# Shaping a nanobody against the nucleosidase MtnN

The surface covered by this nanobody combined a helical patch of aromatic and aliphatic side chains with neighbouring loops rich in lysine. It belonged to 5'-methylthioadenosine/S-adenosylhomocysteine nucleosidase (MtnN) from Buchnera aphidicola subsp. Baizongia pistaciae. Nothing was measured in the laboratory: all structures and effects on binding were computed.

Target sequence: MKKEIKKNYRIGIIAALQQEVQILFNKLKNYKINKISNITFYIGNIHNIHVVLAKSGVGKVFSGITCALLLQKYKVKFIINIGSAGSLNKNLKPGSIIIPTNVCYHDVNLTAFGYSIGQIKNCPKTFLSNTLMLKLTEKYLFENKIKYQKKLMISGDIFIDTCEKKSLLKKRFPKAIAVDMEAAAIAHVCYQFNIPILIIKSISDSSDINAADNFKYFINLASKNSSLVTINVLQTLFKNTKNILFDNNNRC

Starting nanobody: EVQLLESGGGEVQPGGSLRLSCAASGFTFSSYYISWYRQAPGKQREWVSTITSGGSTNYAESVKGRFTISRDNAKNTLYLQMSSLRAEDTAVYYCATHYDLSSGEYTYFDYWGQGTLVTVKP

Structure prediction before any mutation:
Amino acid sequence: MKKEIKKNYRIGIIAALQQEVQILFNKLKNYKINKISNITFYIGNIHNIHVVLAKSGVGKVFSGITCALLLQKYKVKFIINIGSAGSLNKNLKPGSIIIPTNVCYHDVNLTAFGYSIGQIKNCPKTFLSNTLMLKLTEKYLFENKIKYQKKLMISGDIFIDTCEKKSLLKKRFPKAIAVDMEAAAIAHVCYQFNIPILIIKSISDSSDINAADNFKYFINLASKNSSLVTINVLQTLFKNTKNILFDNNNRC
Amino acid sequence: EVQLLESGGGEVQPGGSLRLSCAASGFTFSSYYISWYRQAPGKQREWVSTITSGGSTNYAESVKGRFTISRDNAKNTLYLQMSSLRAEDTAVYYCATHYDLSSGEYTYFDYWGQGTLVTVKP
């Protein structure tokens, strides 16, 4: 039975696209590469933290499978979802930082059976991000004077690229500030396995008629920003883990 | 202090031309993506055009072929050359920066200029 499980903590980091993982991959030390089906896993260390970085592919199924493999095969204890998102809020430009407090699906409708829009049967209305990790992330962002928003983000297997689709989502989910294609599925898997999740996104487009062009143009900027926030969160987590271990040694 | 100061707006006839300028200060201008946005009366602010730190440009479909974005890094100035102007181009035009956390100089600012009004007479 292990007493010092913090030394063996594995953090799983998931993004859909190569651009979204590349900066973290470049920071990995002593890494190995494993492929399972079409999913690539990079196993190594960032800031002396054991990390399993996964490029999942786009959408709910790819990200769900990848998350389940991280939890069951690689035994990760904590999930970070990173990458890009479309804006639903007029004040969020490409490059803006989002750390969602909660996520839900936008393409699930079981309201005919008494559930809330976006709610899956036997699941909460929204999936929550881990509160401690949100606070650590907010501390880093505040200390560096980096503006961010934390609110609801919604996910579905639809790239939102028209004013009509955007307006419909804002009507159905008035609290939502951003949309992606992975986060709710990853959070759903984490919910089922009782694993904490943190979500760090950066805006790549405004979910309107220009969204595809903006995405192509801003994906590298968004990926850079989400990755750099993540790297600093890992460093903060490493420091706090050492402090907790030191305090435990002083107990009687 | 980050400052973005737009100028060059005014009244113009349909089919006319204007050149907007945005003077930037308080950050390393050449390191950032800079954009033009616009807001027509009663409408939400919308993206018009972006130029990267490396000079690559992109345009909203509604202005493609009529508007040209450029930058002069020696003068810390962004430009928007507008031609073939239409009534629907009537708006307040803003320049804005985008976050780039790799710059090393966190000019952390999601910053907007004060805007310059362009009116295309019907």
């Amino acid at each position: 039975m292990k007493k010092e499980i913090k030394k063996n903590y594995r953090i799983g980091i998931i993004a859909a696209l190569q651009q979204e993982v590349q900066i973290l991959f470049n920071k990995l030390k002593n890494y190995k590469i494993n492929k399972i089906s079409n999913i690539t896993f990079y196993i190594g260390n960032i800031h002396n933290i054991h990390v399993v970085l996964a490029k999942s592919g786009v959408g709910k199924v790819f990200s769900g499978i990848t998350c389940a493999l991280l939890l069951q095969k690689y035994k990760v204890k904590f999930i970070i979802n990173i990458g890009s998102a479309g804006s639903l809020n007029k004040n969020l430009k490409p490059g803006s930082i989002i750390i969602p407090t909660n996520v839900c699906y936008h393409d699930v409708n079981l309201t005919a059976f008494g559930y809330s829009i976006g709610q899956i049967k036997n699941c909460p209305k929204t999936f929550l991000s881990n509160t401690l990790m949100l606070k650590l992330t907010e501390k880093y962002l505040f200390e560096n004077k980096i503006k961010y928003q934390k609110k609801l983000m919604i996910s579905g297997d639809i790239f939102i690229d028209t004013c009509e689709k955007k307006s419909l989502l804002k009507k159905r989910f008035p609290k939502a500030i951003a949309v992606d294609m992975e986060a709710a599925a990853i959070a759903h898997v984490c919910y089922q396995f009782n694993i904490p999740i943190l979500i760090i996104k950066s805006i790549s487009d405004s979910s309107d008629i220009n969204a595809a062009d903006n995405f192509k143009y801003f994906i590298n900027l968004a990926s850079k920003n989400s990755s750099l926030v993540t790297i600093n969160v890992l460093q903060t987590l490493f420091k706090n883990t050492k402090n907790i271990l030191f305090d435990n040694n002083n107990r009687c | 202090e980050v400052q973005l100061l737009e100028s060059g707006g005014g009244e113009v006839q349909p089919g006319g031309s204007l050149r907007l300028s945005c003077a930037a200060s308080g950050f390393t201008f050449s390191s950032y993506y800079i954009s033009w946005y616009r807001q027509a009366p009663g409408k939400q602010r919308e993206w018009v055009s972006t130029i990267t730190s490396g000079g690559s440009t992109n345009y909203a479909e509604s202005v493609k072929g009529r508007f040209t974005i450029s930058r002069d890094n020696a003068k810390n100035t962004l430009y928007l050359q507008m031609s073939s102007l239409r009534a629907e181009d009537t708006a307040v035009y803003y320049c804005a920066t985008h976050y780039d956390l790799s710059s090393g100089e966190y000019t952390y600012f999601d910053y907007w200029g004060q805007g310059t009004l362009v009116t295309v007479k019907p």

Residues are numbered sequentially along each chain, not by an antibody scheme. In the starting model, binder Y33, T50 and H98 gathered around target F218, while CDR2 lay along target Y217. In CDR3, L101 rested against target I146 and L228, and D100 formed a salt bridge with target K224. Framework residues and the base of CDR3 surrounded target K93. Each design was made from the running best and compared with it.

## 1. N58Y, H98E and S102Q

Together, N58Y, H98E and S102Q were predicted to be strongly deleterious, and the starting design was retained. Binder N58 had lain against target Y217, and binder S102 had hydrogen-bonded to target K224. Binder H98 had touched target P94 and F218 while bonding to the P94 backbone. The mutant could not be placed reliably, so its contacts were unknown. A carboxylate at 98 may have suited those nonpolar neighbours poorly, but no mutation was isolated.

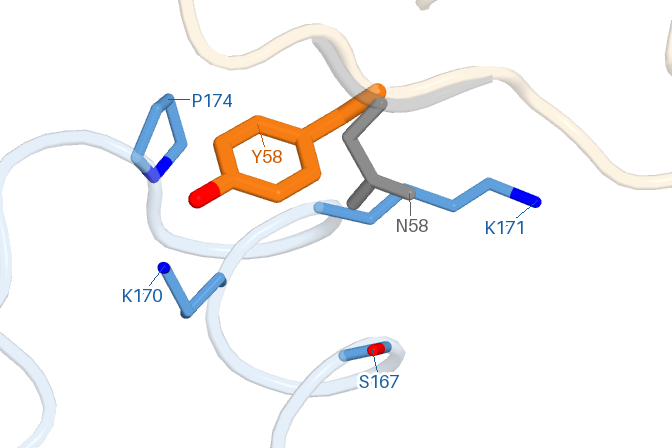
N58Y with target S167, K170, K171 and P174, the old binder overlaid on the new pose; close-ups show old side chains in gray, new ones in orange and target residues in blue. In every panel, a dashed line is a polar contact in that particular model; only those that persist from model to model count as bonds in the text.

## 2. I34M, T107Y and Y108H

The combination of I34M, T107Y and Y108H was predicted to be neutral and was not kept. Position 34 in CDR1 made no stable target contact with either side chain. In CDR3, Y108 had grazed target K145 and K147, whereas histidine made no lasting contact and the new Y107 brushed K145. Only marginal contacts had been exchanged.

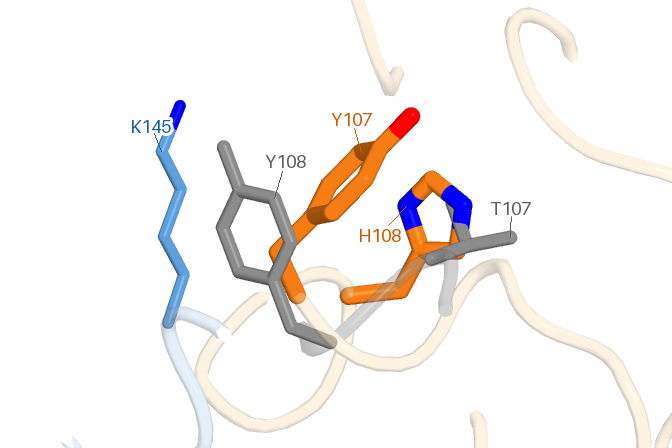
Y108H and T107Y with target K145, the old binder overlaid on the new pose.

## 3. I34M, T107Y and Y108L

With Y108L accompanying I34M and T107Y, the predicted effect was deleterious, and the running best stood. Binder Y107 again brushed target K145, and leucine, like histidine, found no stable partner. A purely nonpolar side chain may have been less suitable near lysines, although the contacts did not distinguish the two designs.

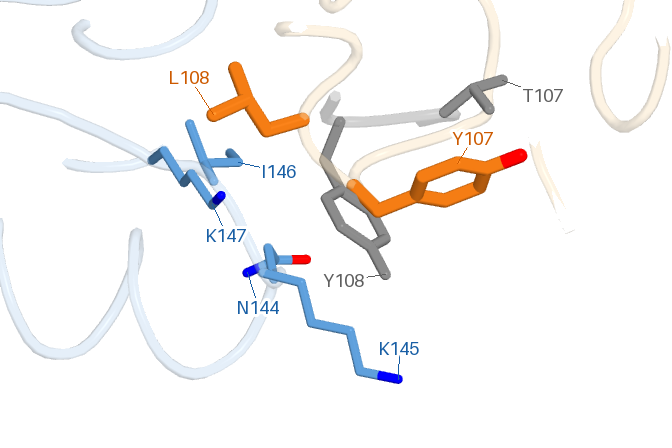
Y108L and T107Y with target N144, K145, I146 and K147.

## 4. I34M, T107Y and Y108E

I34M, T107Y and Y108E were predicted to be beneficial, and all three entered the running best. Binder E108 settled against target K147, which tyrosine had only grazed. The gain came despite the loss of a backbone hydrogen bond from binder E61 to target N210 and of the salt bridge from binder D110 to target K93.

Designs 2 to 4 differed only at position 108, so glutamate accounted for the advantage over the other two. Its negative charge probably complemented the lysine-bearing loop, although no salt bridge was seen there.

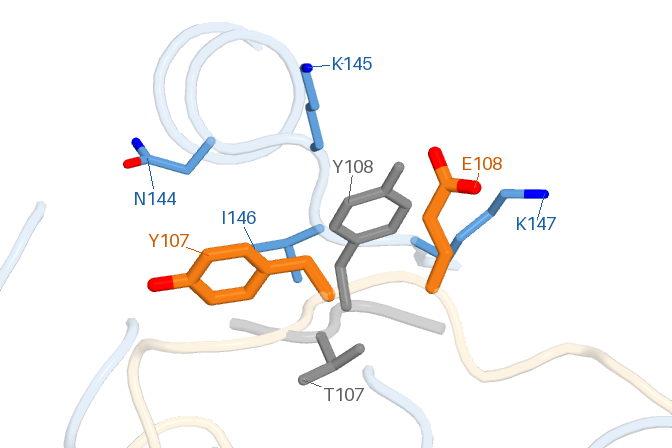
Y108E and T107Y with target N144, K145, I146 and K147.

## 5. H98D

The single mutation H98D was predicted to be strongly deleterious and was discarded. The hydrogen bond to the target P94 backbone disappeared, along with the contacts to P94 and F218. The nanobody adopted a different pose, in which its D98 paired with target K32. Histidine offers a flat ring and a hydrogen-bond donor, and aspartate offers neither, which suggested that these features helped to hold the original pose.

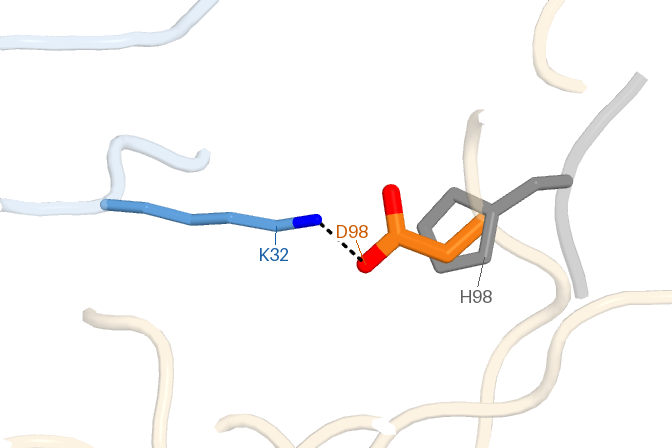
H98D with target K32, the old binder overlaid on the new pose.

## 6. T50V, T52Y and E108D

A strongly deleterious effect was predicted for T50V, T52Y and E108D, leaving the running best unchanged. Beforehand, binder T50 had contacted target F218 and binder E108 had contacted target K147, while binder T52 by then had no stable partner. No dependable pose emerged for the mutant, so its contacts could not reveal the cause.

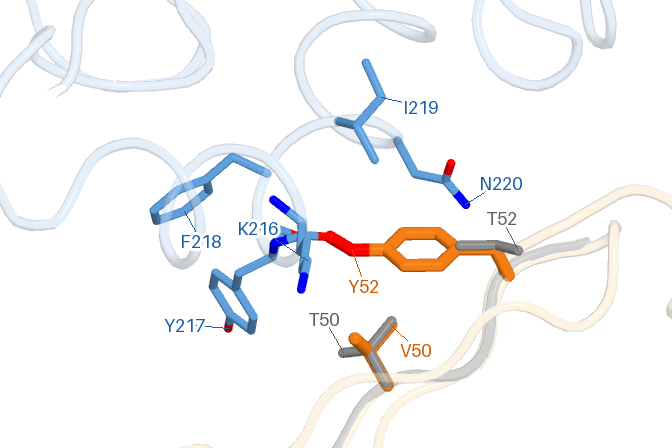
T52Y and T50V with target residues K216 to N220, the old binder overlaid on the new pose.

## 7. T50V and E108D

On their own, T50V and E108D were predicted to be slightly beneficial, and both were carried forward. Binder V50 kept the contact with target F218, replacing a hydroxyl with a methyl group beside the aromatic ring. Binder D108 stayed against target K147 and now formed a salt bridge with it. Either change could have supplied the small gain.

The comparison also singled out T52Y as the damaging addition in design 6. A tyrosine ring was probably too bulky where CDR2 approached the target.

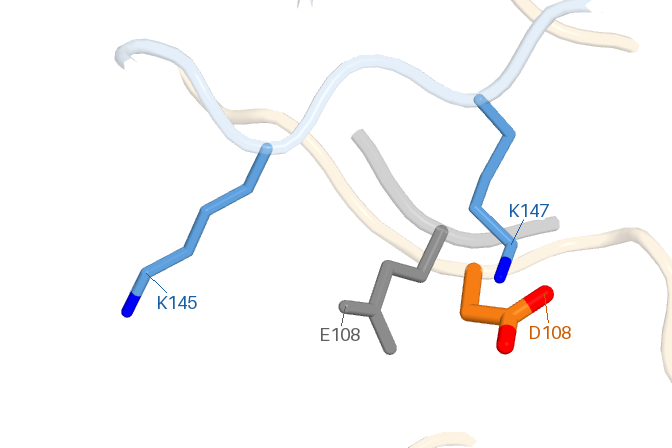
E108D with target K145 and K147.

## 8. Y33Q, H98F, Y99I, D100S and L101V

Introducing Y33Q, H98F, Y99I, D100S and L101V at once was predicted to be strongly deleterious, and none was kept. The original residues had covered target F218, L221, I146 and L228 and made polar links to P94, K224 and N225. The mutant sat elsewhere, with its Q33 hydrogen-bonded to target N34 and the backbones of I33 and K35, and its F98 against target K32. Binder I99 and V101 had no stable partners, and S100 only grazed target K73. Too much of the central interface had apparently been altered, although the individual effects could not be separated.

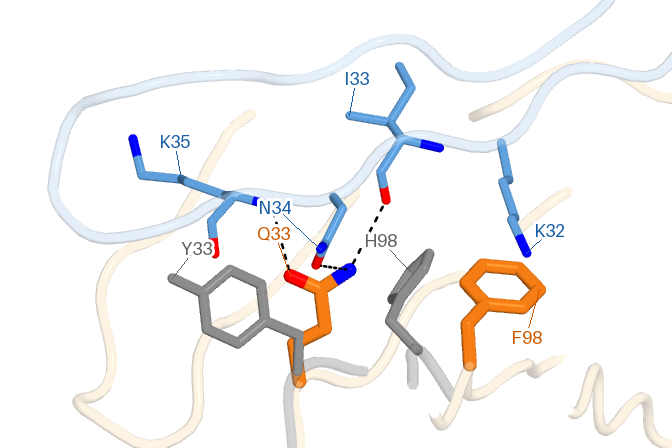
Y33Q and H98F with target K32, I33, N34 and K35, the old binder overlaid on the new pose.

## 9. T52S, T97S, E105D, Y106V and F109Y

The set T52S, T97S, E105D, Y106V and F109Y was predicted to be beneficial and became the running best. Binder Y109 kept its backbone hydrogen bond to target K93, leaned against target K147 and bonded to the K147 backbone, presumably through the added hydroxyl. In CDR2, S52 and S56 gained backbone hydrogen bonds to target Y217, which binder Y33 now also touched.

Binder S97 preserved its backbone bond to target K93, and binder H98 gained contact with that lysine. At binder position 106, contact shifted from target N144 and I146 to K145, while position 105 remained free. Binder Y99 and D108 no longer rested against target K147. The new hydrogen bonds offered a plausible explanation, but no single mutation could be credited.

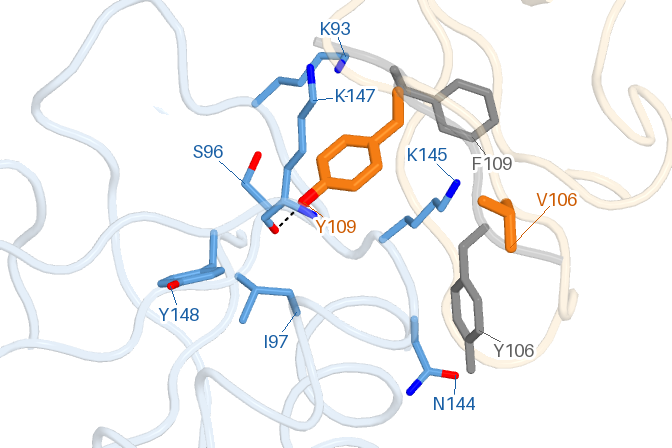
F109Y and Y106V with target residues including K93, N144, K145 and K147.

## 10. S97W and Y109S

Pairing S97W with Y109S was predicted to be deleterious, so neither was adopted. Binder W97 lost the backbone hydrogen bond to target K93 and only skimmed that residue. Binder S109 kept its own backbone bond to K93 but no longer reached target K147. The salt bridge from binder D110 to K93 gave way to a hydrogen bond with target N91, and binder Y33 left target L221. Crowding at 97, loss of reach at 109, or both may have outweighed the contacts gained elsewhere.

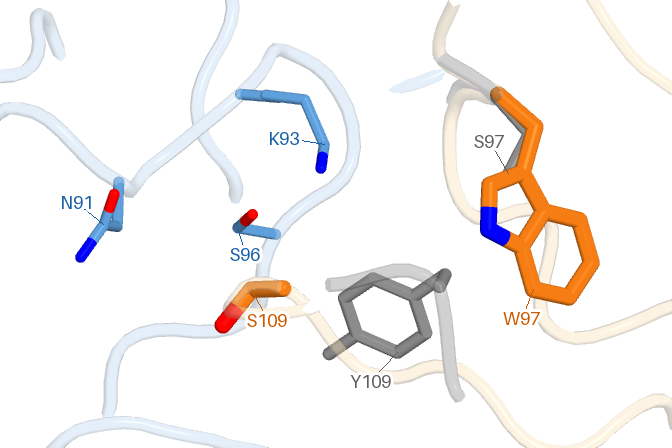
Y109S and S97W with target N91, K93 and S96, the old binder overlaid on the new pose.

## 11. S97A and D105E

For S97A with D105E, the prediction was neutral, and the running best stayed. Binder A97 made the same backbone hydrogen bond to target K93 as serine had, suggesting that the hydroxyl was dispensable. Neither acidic residue at binder position 105 engaged the target stably.

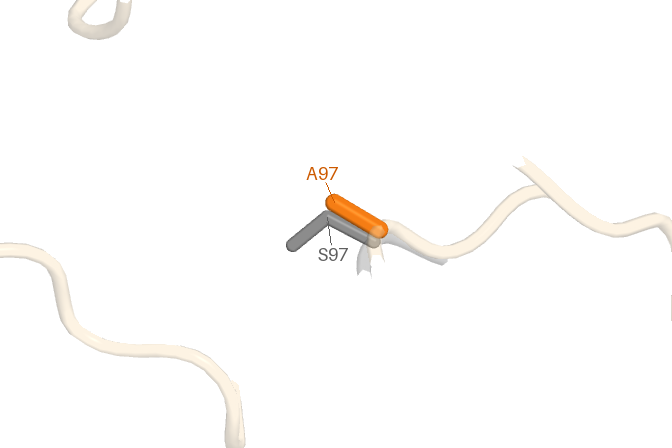
S97A, with no target residue close enough to be drawn.

## 12. S103T and D105E

S103T and D105E were predicted to be beneficial together and were carried forward. Neither CDR3 position had a lasting target contact before or after, and the only difference elsewhere was that binder H98 drew away from target K93. The contacts did not explain the improvement.

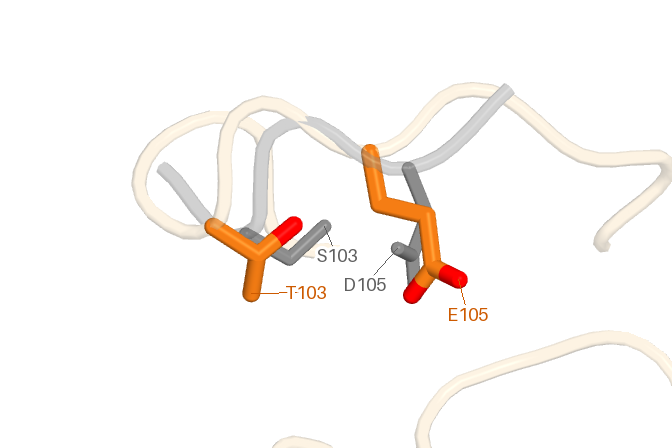
S103T and D105E, with no target residue close enough to be drawn.

## 13. S53T, A96T and T103S

The mutations S53T, A96T and T103S were predicted to be neutral overall and were set aside. Binder positions 53 and 103 stayed free of stable contacts. Binder T96 hydrogen-bonded to target K93, where alanine had simply touched it, but that lysine lost its contact with binder Y37 and its salt bridge with binder D110. The bond from binder S102 to target K224 also went. Gains and losses may have cancelled.

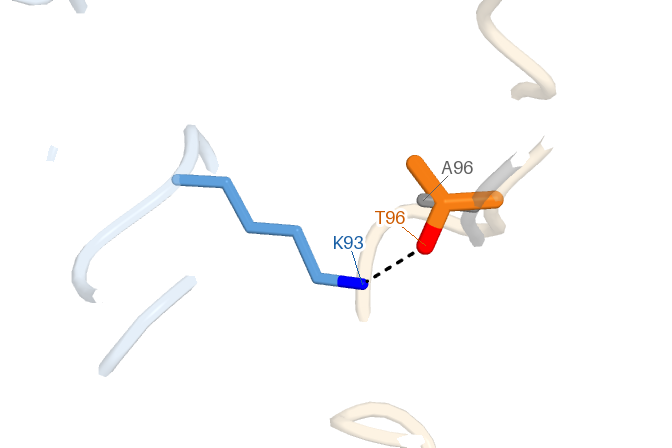
A96T with target K93.

## 14. S56T and A96T

A neutral effect was predicted for S56T with A96T, and the running best held. Binder T56 kept its backbone bond to target Y217 and added close contact with it. Binder T96 again bonded to target K93 as binder Y37 withdrew. Among other shifts, binder Y109 lost its bond to the target K147 backbone, so the interface seemed rearranged with no net gain.

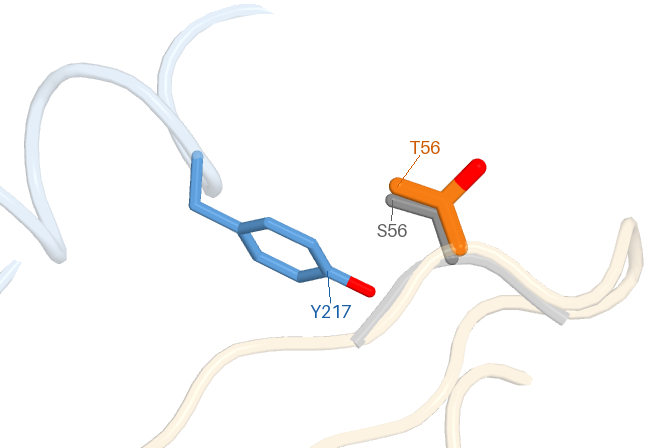
S56T with target Y217.

## 15. T57W

T57W alone was predicted to be neutral and was not retained. Tryptophan, like threonine, only brushed target Y217. Binder N58 gained a hydrogen bond to the target D213 backbone, while binder S102 lost one to target K224. Side chain 57 probably pointed away from the interface, where added bulk mattered little.

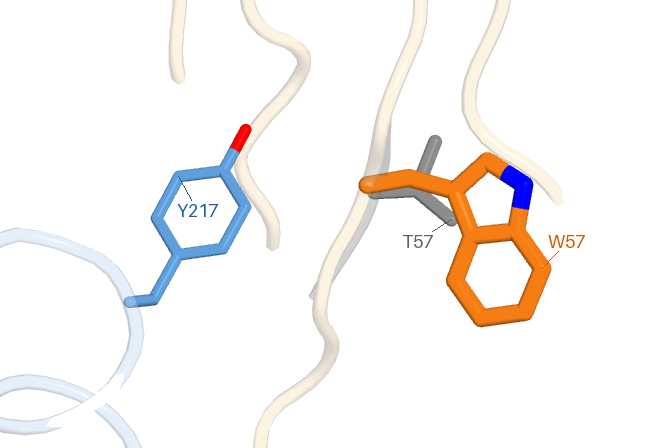
T57W with target Y217.

## 16. A96T, T103S and E105D

Combining A96T, T103S and E105D was predicted to be deleterious, and the design was dropped. Target K93 once more gained a bond to binder T96 and lost contact with binder Y37. Binder L101 and S102 sat less closely against target N225 and K224, respectively. Because A96T had appeared in neutral designs and the other mutations undid design 12, that reversal was the likelier cause, although neither 103 nor 105 contacted the target stably.

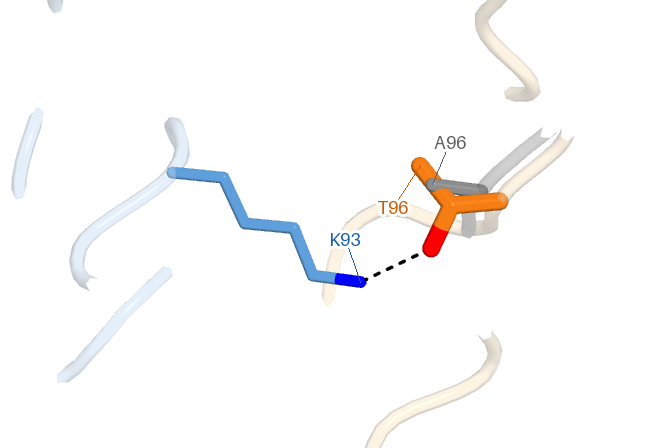
A96T with target K93.

## The resulting nanobody

Design 12 was the best overall and was predicted to be a large improvement on the start. It carried I34M, T50V, T52S, T97S, S103T, Y106V, T107Y, Y108D and F109Y, with position 105 restored to glutamate.

Final sequence: EVQLLESGGGEVQPGGSLRLSCAASGFTFSSYYMSWYRQAPGKQREWVSVISSGGSTNYAESVKGRFTISRDNAKNTLYLQMSSLRAEDTAVYYCASHYDLSTGEVYDYDYWGQGTLVTVKP

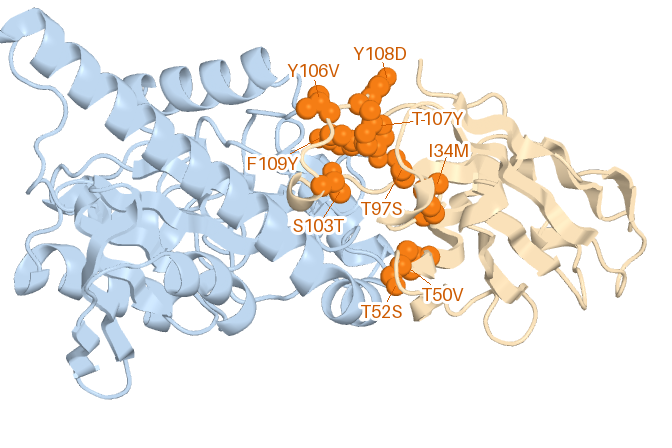
The whole final complex, with the target in pale blue, the binder in pale orange and side chains that differ from the start as orange spheres.

## What this surface favored in a binder

The predictions favored keeping a core of rings and nonpolar side chains: binder Y33, V50 and H98 around target F218, and binder L101 against target I146, L228 and V229. Backbone hydrogen bonds tied CDR2 to target Y217 and CDR3 to target K93 and N225. Around this core, binder D100, D108 and D110 paired with target K224, K147 and K93, respectively. The clearest support for an acidic side chain came at 108. Tyrosine at 109, able to reach the target backbone, belonged to a favored set, as did small residues at 52 and 97.

The predictions argued against an acid at binder position 98, tyrosine at 52, leucine at 108, tryptophan at 97 combined with serine at 109, and wholesale replacement of the core. They favored a binder that kept H98 and its neighbours, stayed compact where its backbone approached the target, and met the surrounding lysines with negative charge.